# Designing a nanobody against a bacterial PqqD family protein

Target, a PqqD family protein: MTYLQQRQDCVTRQIGDETIIVPVRSHVADLEAIYTLNELGSLIWKLLDGHTNTHQIAATLCESYDVMYSEALQDVHAFLNALEAAGLIVHPTAQGA

Starting nanobody, numbered sequentially along the chain: QVQLQESGGGLVQAGGSLRLSCAASERLFRTSAMGWFRQAPGREREFLAQISPSGKRTYYAESVKDRTTISRDNAKNTVYLEMNNLNADDTGIYFCAADKRMLRIIGEPYEYWGQGTQVTVSS

The two are predicted to dock like this:
Amino acid sequence: MTYLQQRQDCVTRQIGDETIIVPVRSHVADLEAIYTLNELGSLIWKLLDGHTNTHQIAATLCESYDVMYSEALQDVHAFLNALEAAGLIVHPTAQGA
Amino acid sequence: QVQLQESGGGLVQAGGSLRLSCAASERLFRTSAMGWFRQAPGREREFLAQISPSGKRTYYAESVKDRTTISRDNAKNTVYLEMNNLNADDTGIYFCAADKRMLRIIGEPYEYWGQGTQVTVSS
């Protein structure tokens, strides 16, 4: 798992430093959950462009918040796993270079 | 070991002020939203205030917003609640709460809770 990208069919709204995500699908009965991202989640979400790996994301957290790199990387993995389980991210092609 | 510990509760005169503290572990504190809740006798637990991980955003329950302040001190890993002009309805157990999760479903309860500290307002 090298690069991750936001699903393009989500409706998002940023409110202050937080983000609300409403998944939208062709079958409208799929999910009724509405998600919120806190400050840190919102920052990471903006970096999920298909070209940023988990190490780059962790480094960005370390620059913005007073946290150790190993802790940041662990939190990034936990967050990305949560996004994947909720169906909010996709994996672009490994050969996209 | 993650732990939240409230302090500063006790007996307060009506019209007086309350200042509570909640200490958290460094890792939990630095990346968590922090909140205060209370539970009056015979009532459900009610939200009072929340402060974002950076401290840049605060949120207050409308019923208390004009007399309540939440703040955090990242150097001490401590969140504070100040409340002025207390009355008997402010009697209850006050809880510190933290949530480290970056992704939540709207309506989910906070992850971590302190044991609570009793506040009693007398006339």

All structures and outcomes here are computed predictions, not measurements.

## 1. S52G/I106M

Binder S52 grazes target E39, while binder I106 rests against target I34 and T36. Is binding predicted to survive S52G/I106M intact?

Prediction: Yes, and it improves. M106 keeps a backbone hydrogen bond with target I34 and trades T36 for I20, while binder Q50 now bonds to target D17. Methionine's reach or the room left by glycine may help. This candidate becomes the reference, the design that further changes build on.

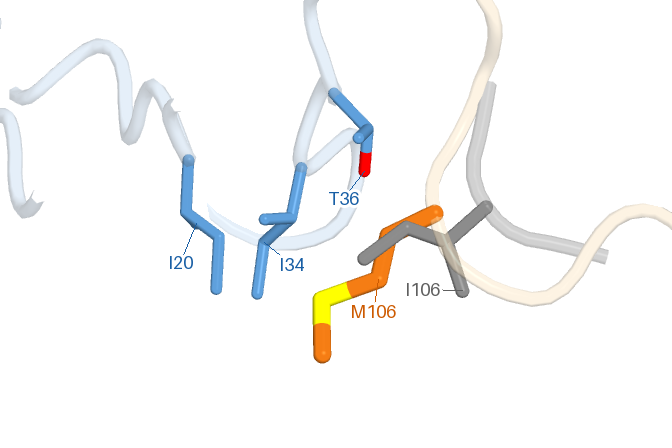
I106M, with the old side chain gray, the new one orange, and target I20, I34 and T36 blue. These views use one predicted model apiece and draw its polar contacts as dashes; the text counts only contacts that most of the models share.

## 2. Q50A/M102Y/L103S

Binder Q50 hydrogen-bonds to target D17 and E18. In CDR3, M102 contacts target N38, L40, G41 and F79, and L103 nestles among target Y35, L37, F79, A82 and L83. Should I expect Q50A/M102Y/L103S to leave binding intact, or alter it?

Prediction: Alter it, much for the worse. No reliable pose emerges, so the new contacts are unknown. Placing a small polar serine at a hydrophobic patch is one plausible cause.

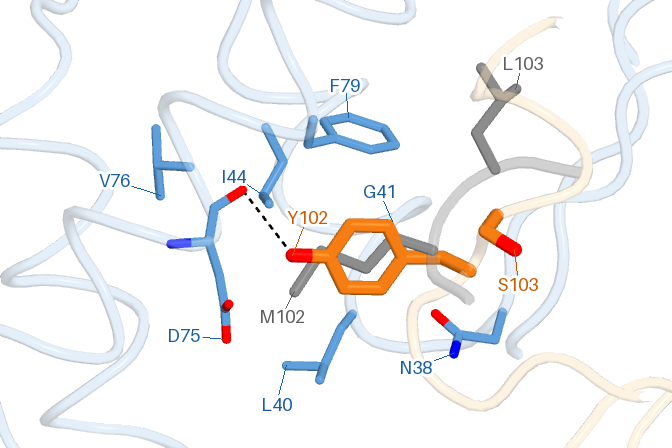
M102Y/L103S, shown with target N38, L40, G41 and F79.

## 3. R101K/L103I

Binder R101 bonds through its backbone to target N38, and binder L103 occupies the hydrophobic patch. Should I expect R101K/L103I to boost binding?

Prediction: No, expect a steep decline. K101 keeps the backbone bond, but I103 misses target A82 and L83, and binder Q50 loses its hydrogen bonds. Isoleucine branches closer to the backbone than leucine and may fit the patch poorly.

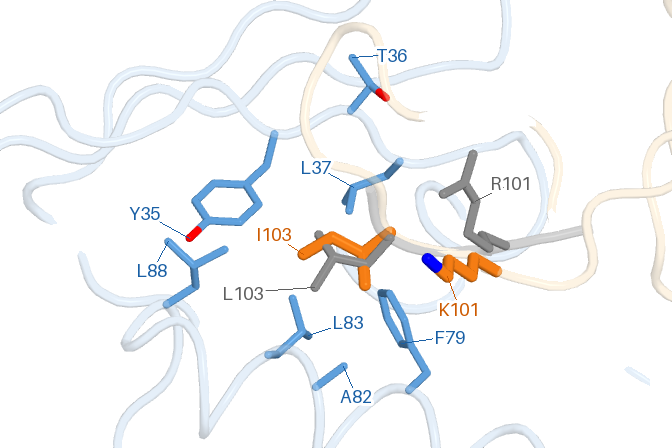
R101K/L103I, with target Y35, L37, F79, A82 and L83.

## 4. S54P/R57Y

In CDR2, S54 hydrogen-bonds to target E39 through both backbone and side chain. Binder R57 forms a salt bridge with E39 and touches target D17. Should the S54P/R57Y variant be expected to bind worse than the reference?

Prediction: Yes, worse. P54 meets target Y65 and Y57 leans on E39, but their polar links to E39 are gone. This probably matters: proline has no backbone NH to donate, and tyrosine has no positive charge.

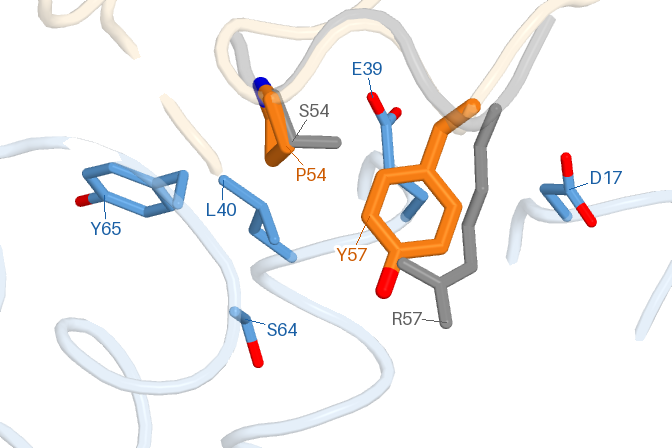
S54P/R57Y, with the old binder laid onto the new pose, beside target D17, E39 and Y65.

## 5. A33D/G52T/M106L

Binder A33 and G52 only brush target D17, with G52 also near target E39. Binder M106 lies against target I20 and I34. Is A33D/G52T/M106L predicted to be better, worse or the same as the reference?

Prediction: Far better. T52 hydrogen-bonds to target E39, D33 bonds to target N38, and L106 contacts target I34 and T36. Binder R57 moves its salt bridge to target D17. The added hydrogen bonds may outweigh D33's closeness to the like-charged target E18, though no change is isolated. This candidate becomes the reference.

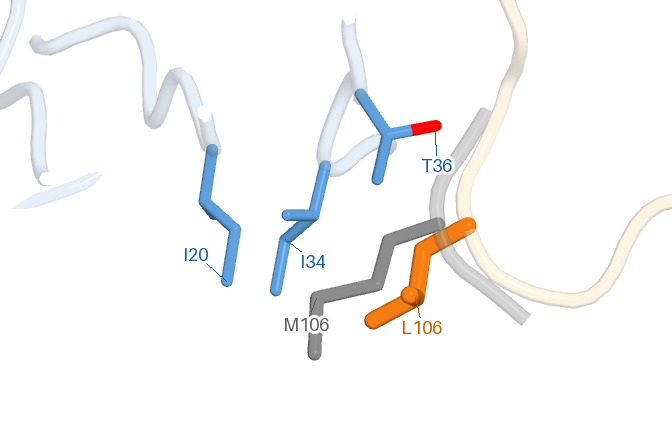
M106L, with target I20, I34 and T36.

## 6. R104K/I105L

Binder R104 pairs backbone to backbone with target T36 and touches N38, while binder I105 sits against target Y35. Does R104K/I105L bring about stronger predicted binding?

Prediction: No, it roughly matches the reference, which stays. K104 retains the backbone bond, and L105 touches target A33 and Y35. These similar side chains probably serve equally well because the backbone pairing persists.

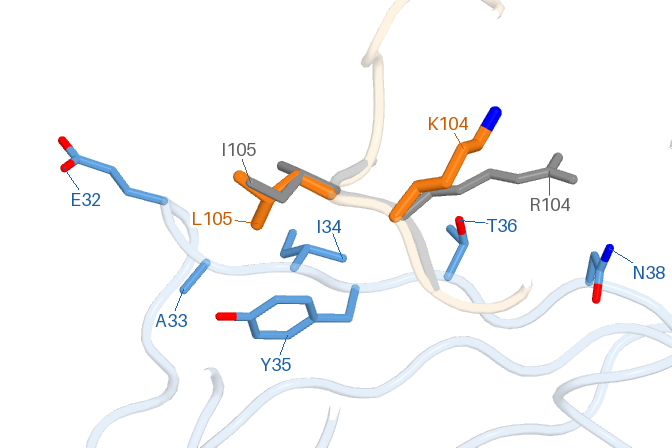
R104K/I105L, with target A33, Y35, T36 and N38.

## 7. R30T/M102L/L103T

In CDR1, R30 makes a salt bridge and a hydrogen bond with target D66 and touches V67. Binder M102 reaches target L40, G41, I44, D75 and F79, while binder L103 spans its patch out to target L88. Is binding predicted to survive R30T/M102L/L103T intact?

Prediction: No, it weakens greatly. T30 merely touches D66, and L102 falls short of I44 and D75. T103 bonds to the backbone of target T36 but keeps only F79 and L83 from the patch. Lost packing and lost charge pairing may both contribute.

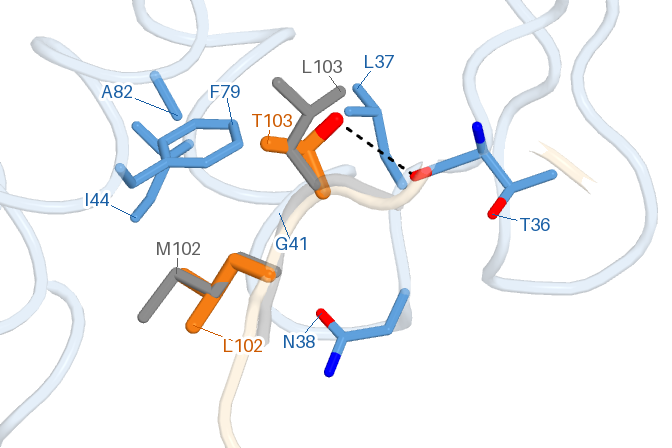
M102L/L103T, with target T36, L37, I44 and F79.

## 8. R30L/S54A/R101K

Binder R30 pairs with target D66, binder S54 bonds to target E39, and binder R101 only skims target N38. Should I expect R30L/S54A/R101K to leave binding intact, or alter it?

Prediction: Alter it, for the worse. L30 touches target D66 and V67 without polar bonds, A54 keeps only the backbone bond to E39, and K101 remains peripheral. Removing the arginine charge at 30 or the serine hydroxyl at 54 could explain the decline.

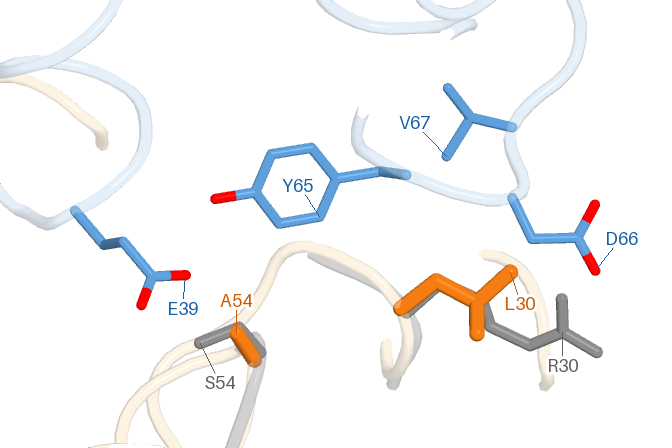
R30L/S54A, with target E39, Y65, D66 and V67.

## 9. T52P/S54D

Binder T52 and S54 both hydrogen-bond to target E39. Should I expect T52P/S54D to boost binding?

Prediction: No, expect a large decline. P52 hardly reaches E39, and D54, though touching target Y65, brings a negative charge close to that glutamate. Repulsion probably compounds the loss of hydrogen bonds.

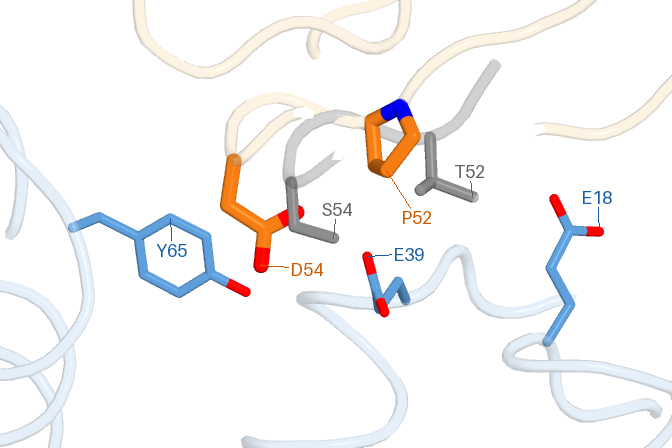
T52P/S54D, with target E18, E39 and Y65.

## 10. M102L/L103I/I105P

Binder M102 and L103 cover the hydrophobic surface around target F79, and binder I105 rests on target Y35. Should the M102L/L103I/I105P variant be expected to bind worse than the reference?

Prediction: Yes, worse. L102 loses target I44 and D75, I103 loses target A82, L83 and L88, and P105 makes only glancing contact. All remain nonpolar, which suggests that reach and shape matter alongside hydrophobicity.

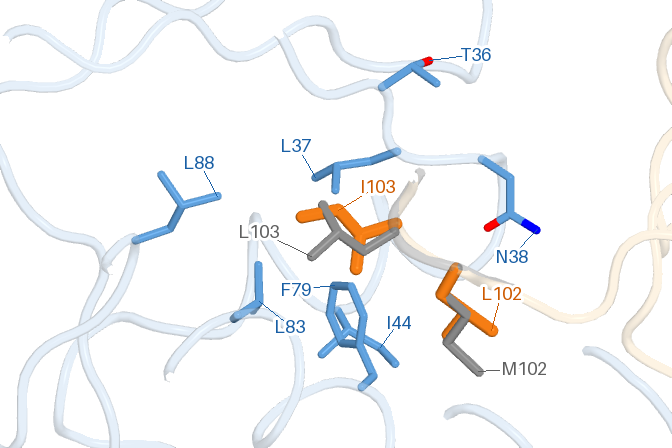
M102L/L103I, with target I44, F79, L83 and L88.

## 11. M102F/L103F/R104T

Binder M102 and L103 both meet target F79, and binder R104 pairs with the backbone of target T36. Is M102F/L103F/R104T predicted to be better, worse or the same as the reference?

Prediction: Far worse. The phenylalanines keep the old contacts and extend to target L61 and A86, while T104 adds a hydrogen bond to T36. The contacts do not explain this result, although rigid rings might crowd the site.

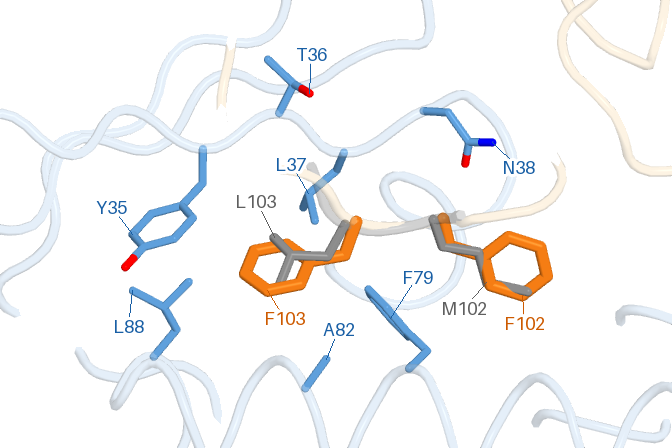
M102F/L103F, with target Y35, L37, F79 and L88.

## 12. D33S/M102K/L106I

Binder D33 bonds to target N38, binder M102 lies in mostly nonpolar surroundings beside target D75, and binder L106 touches target I34 and T36. Does D33S/M102K/L106I bring about stronger predicted binding?

Prediction: No, it weakens sharply. K102 forms a salt bridge with D75, but binder K100 loses its own. S33 no longer bonds to N38, nor binder T52 to target E39, while I106 keeps leucine's contacts. Burying lysine's charge may be costly, as may the missing bonds.

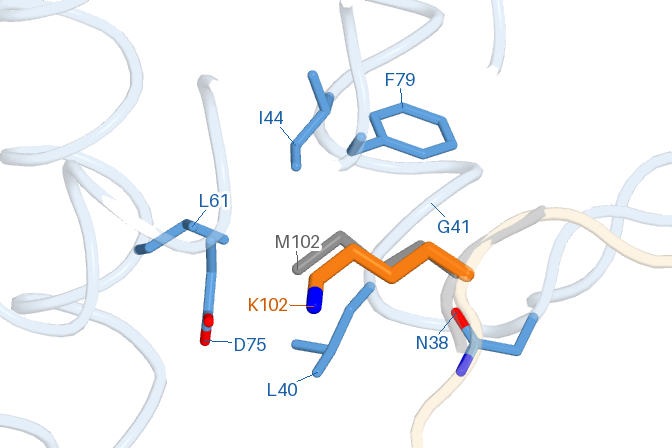
M102K, with target L40, I44, D75 and F79.

## 13. P53I/K56R

Binder P53 sits against target E39, L40 and Y65, whereas binder K56 has no consistent partner. Is binding predicted to survive P53I/K56R intact?

Prediction: Yes, essentially intact, and the reference stays. I53 retains only L40. R56 gains a salt bridge to target D17 as binder R57 loses one, and binder Y59 bonds to target E18 as binder D33 releases target N38. Gains and losses appear to cancel.

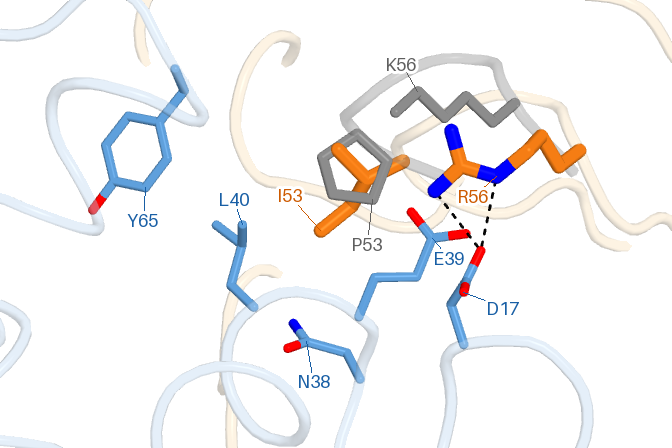
P53I/K56R, with target D17, E39, L40 and Y65.

## 14. R30K/P53I

Binder R30 engages target D66 and V67, and binder P53 contacts target E39, L40 and Y65. Should I expect R30K/P53I to leave binding intact, or alter it?

Prediction: Leave it about the same, so the reference stays. K30 preserves the D66 salt bridge. I53 touches L40 and Y65 and bonds to E39 through its backbone. Keeping a positive charge at 30 and a nonpolar residue at 53 seems sufficient.

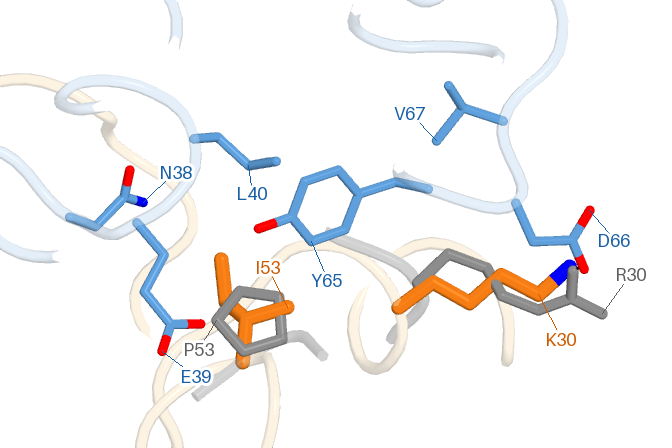
R30K/P53I, with target E39, L40, Y65 and D66.

## 15. S54A/L103I

Binder S54 offers its hydroxyl to target E39, and binder L103 fills the patch around target F79. Should I expect S54A/L103I to boost binding?

Prediction: No, expect a decline. A54 loses the side-chain hydrogen bond, and I103 again misses target A82, L83 and L88. Other contacts hold, so either local loss, or both, is the likely cause.

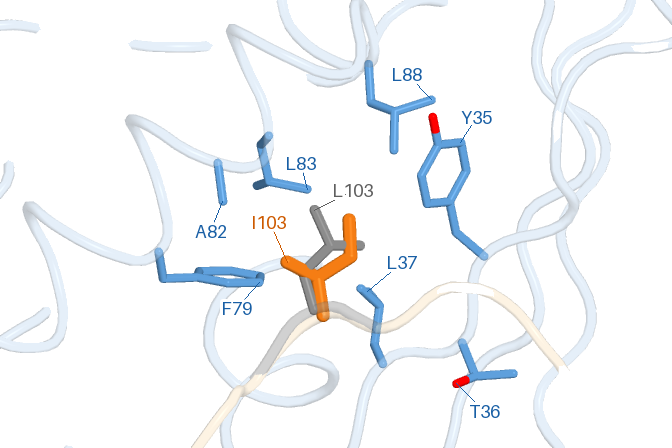
L103I, with target F79, A82, L83 and L88.

## 16. R30K/I105L

Binder R30 forms a salt bridge with target D66 and bonds to its backbone, while binder I105 touches target Y35. Should the R30K/I105L variant be expected to bind worse than the reference?

Prediction: No, about the same, and the reference stays. K30 keeps the salt bridge without the backbone bond, and L105 contacts target A33 and Y35. Charge at 30 appears to matter more than arginine's particular shape.

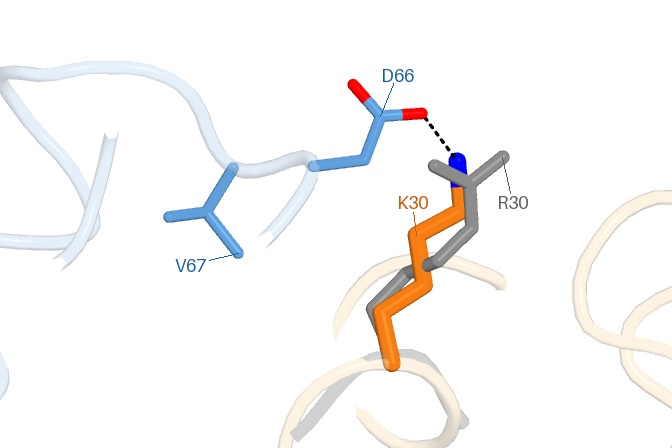
R30K, with target D66 and V67.

## What this target wants from a binder

Candidate 5 is the best overall and is predicted to bind far better than the starting nanobody, from which it differs by A33D/S52T/I106L.

Final sequence: QVQLQESGGGLVQAGGSLRLSCAASERLFRTSDMGWFRQAPGREREFLAQITPSGKRTYYAESVKDRTTISRDNAKNTVYLEMNNLNADDTGIYFCAADKRMLRILGEPYEYWGQGTQVTVSS

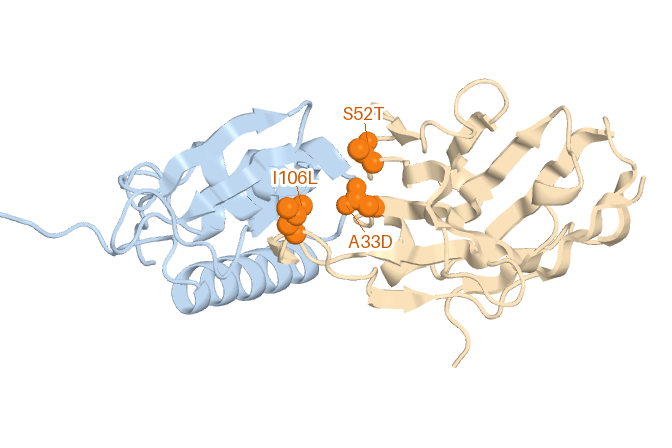
The final complex, with the target pale blue, the binder pale orange, and the A33D/S52T/I106L side chains as orange spheres.

The predictions favor a CDR3 whose backbone at 102, 104 and 106 pairs with target N38, T36 and I34. They favor flexible methionine at binder 102, reaching target I44, and leucine at binder 103, spanning target Y35, L37, F79, A82, L83 and L88. Every candidate altering either residue fares worse, though always with other changes present. Aliphatic side chains suit binder 105 and 106.

Around this core, the predictions favor partners for the target's acidic residues: hydroxyls at binder 52 and 54 for E39, and positive charges at binder 30 for D66, at 100 for D75, and at 56 or 57 for D17. The best design also has aspartate at binder 33, although its bond to target N38 appears dispensable. Isoleucine at binder 53 and lysine at 104 are tolerated.

The predictions argue against shorter, aromatic or charged replacements at binder 102, and polar, beta-branched or aromatic ones at 103. They also disfavor removing the positive charge at binder 30, putting proline at 52 or 54, and replacing the hydroxyl at 54, especially with an acid facing target E39.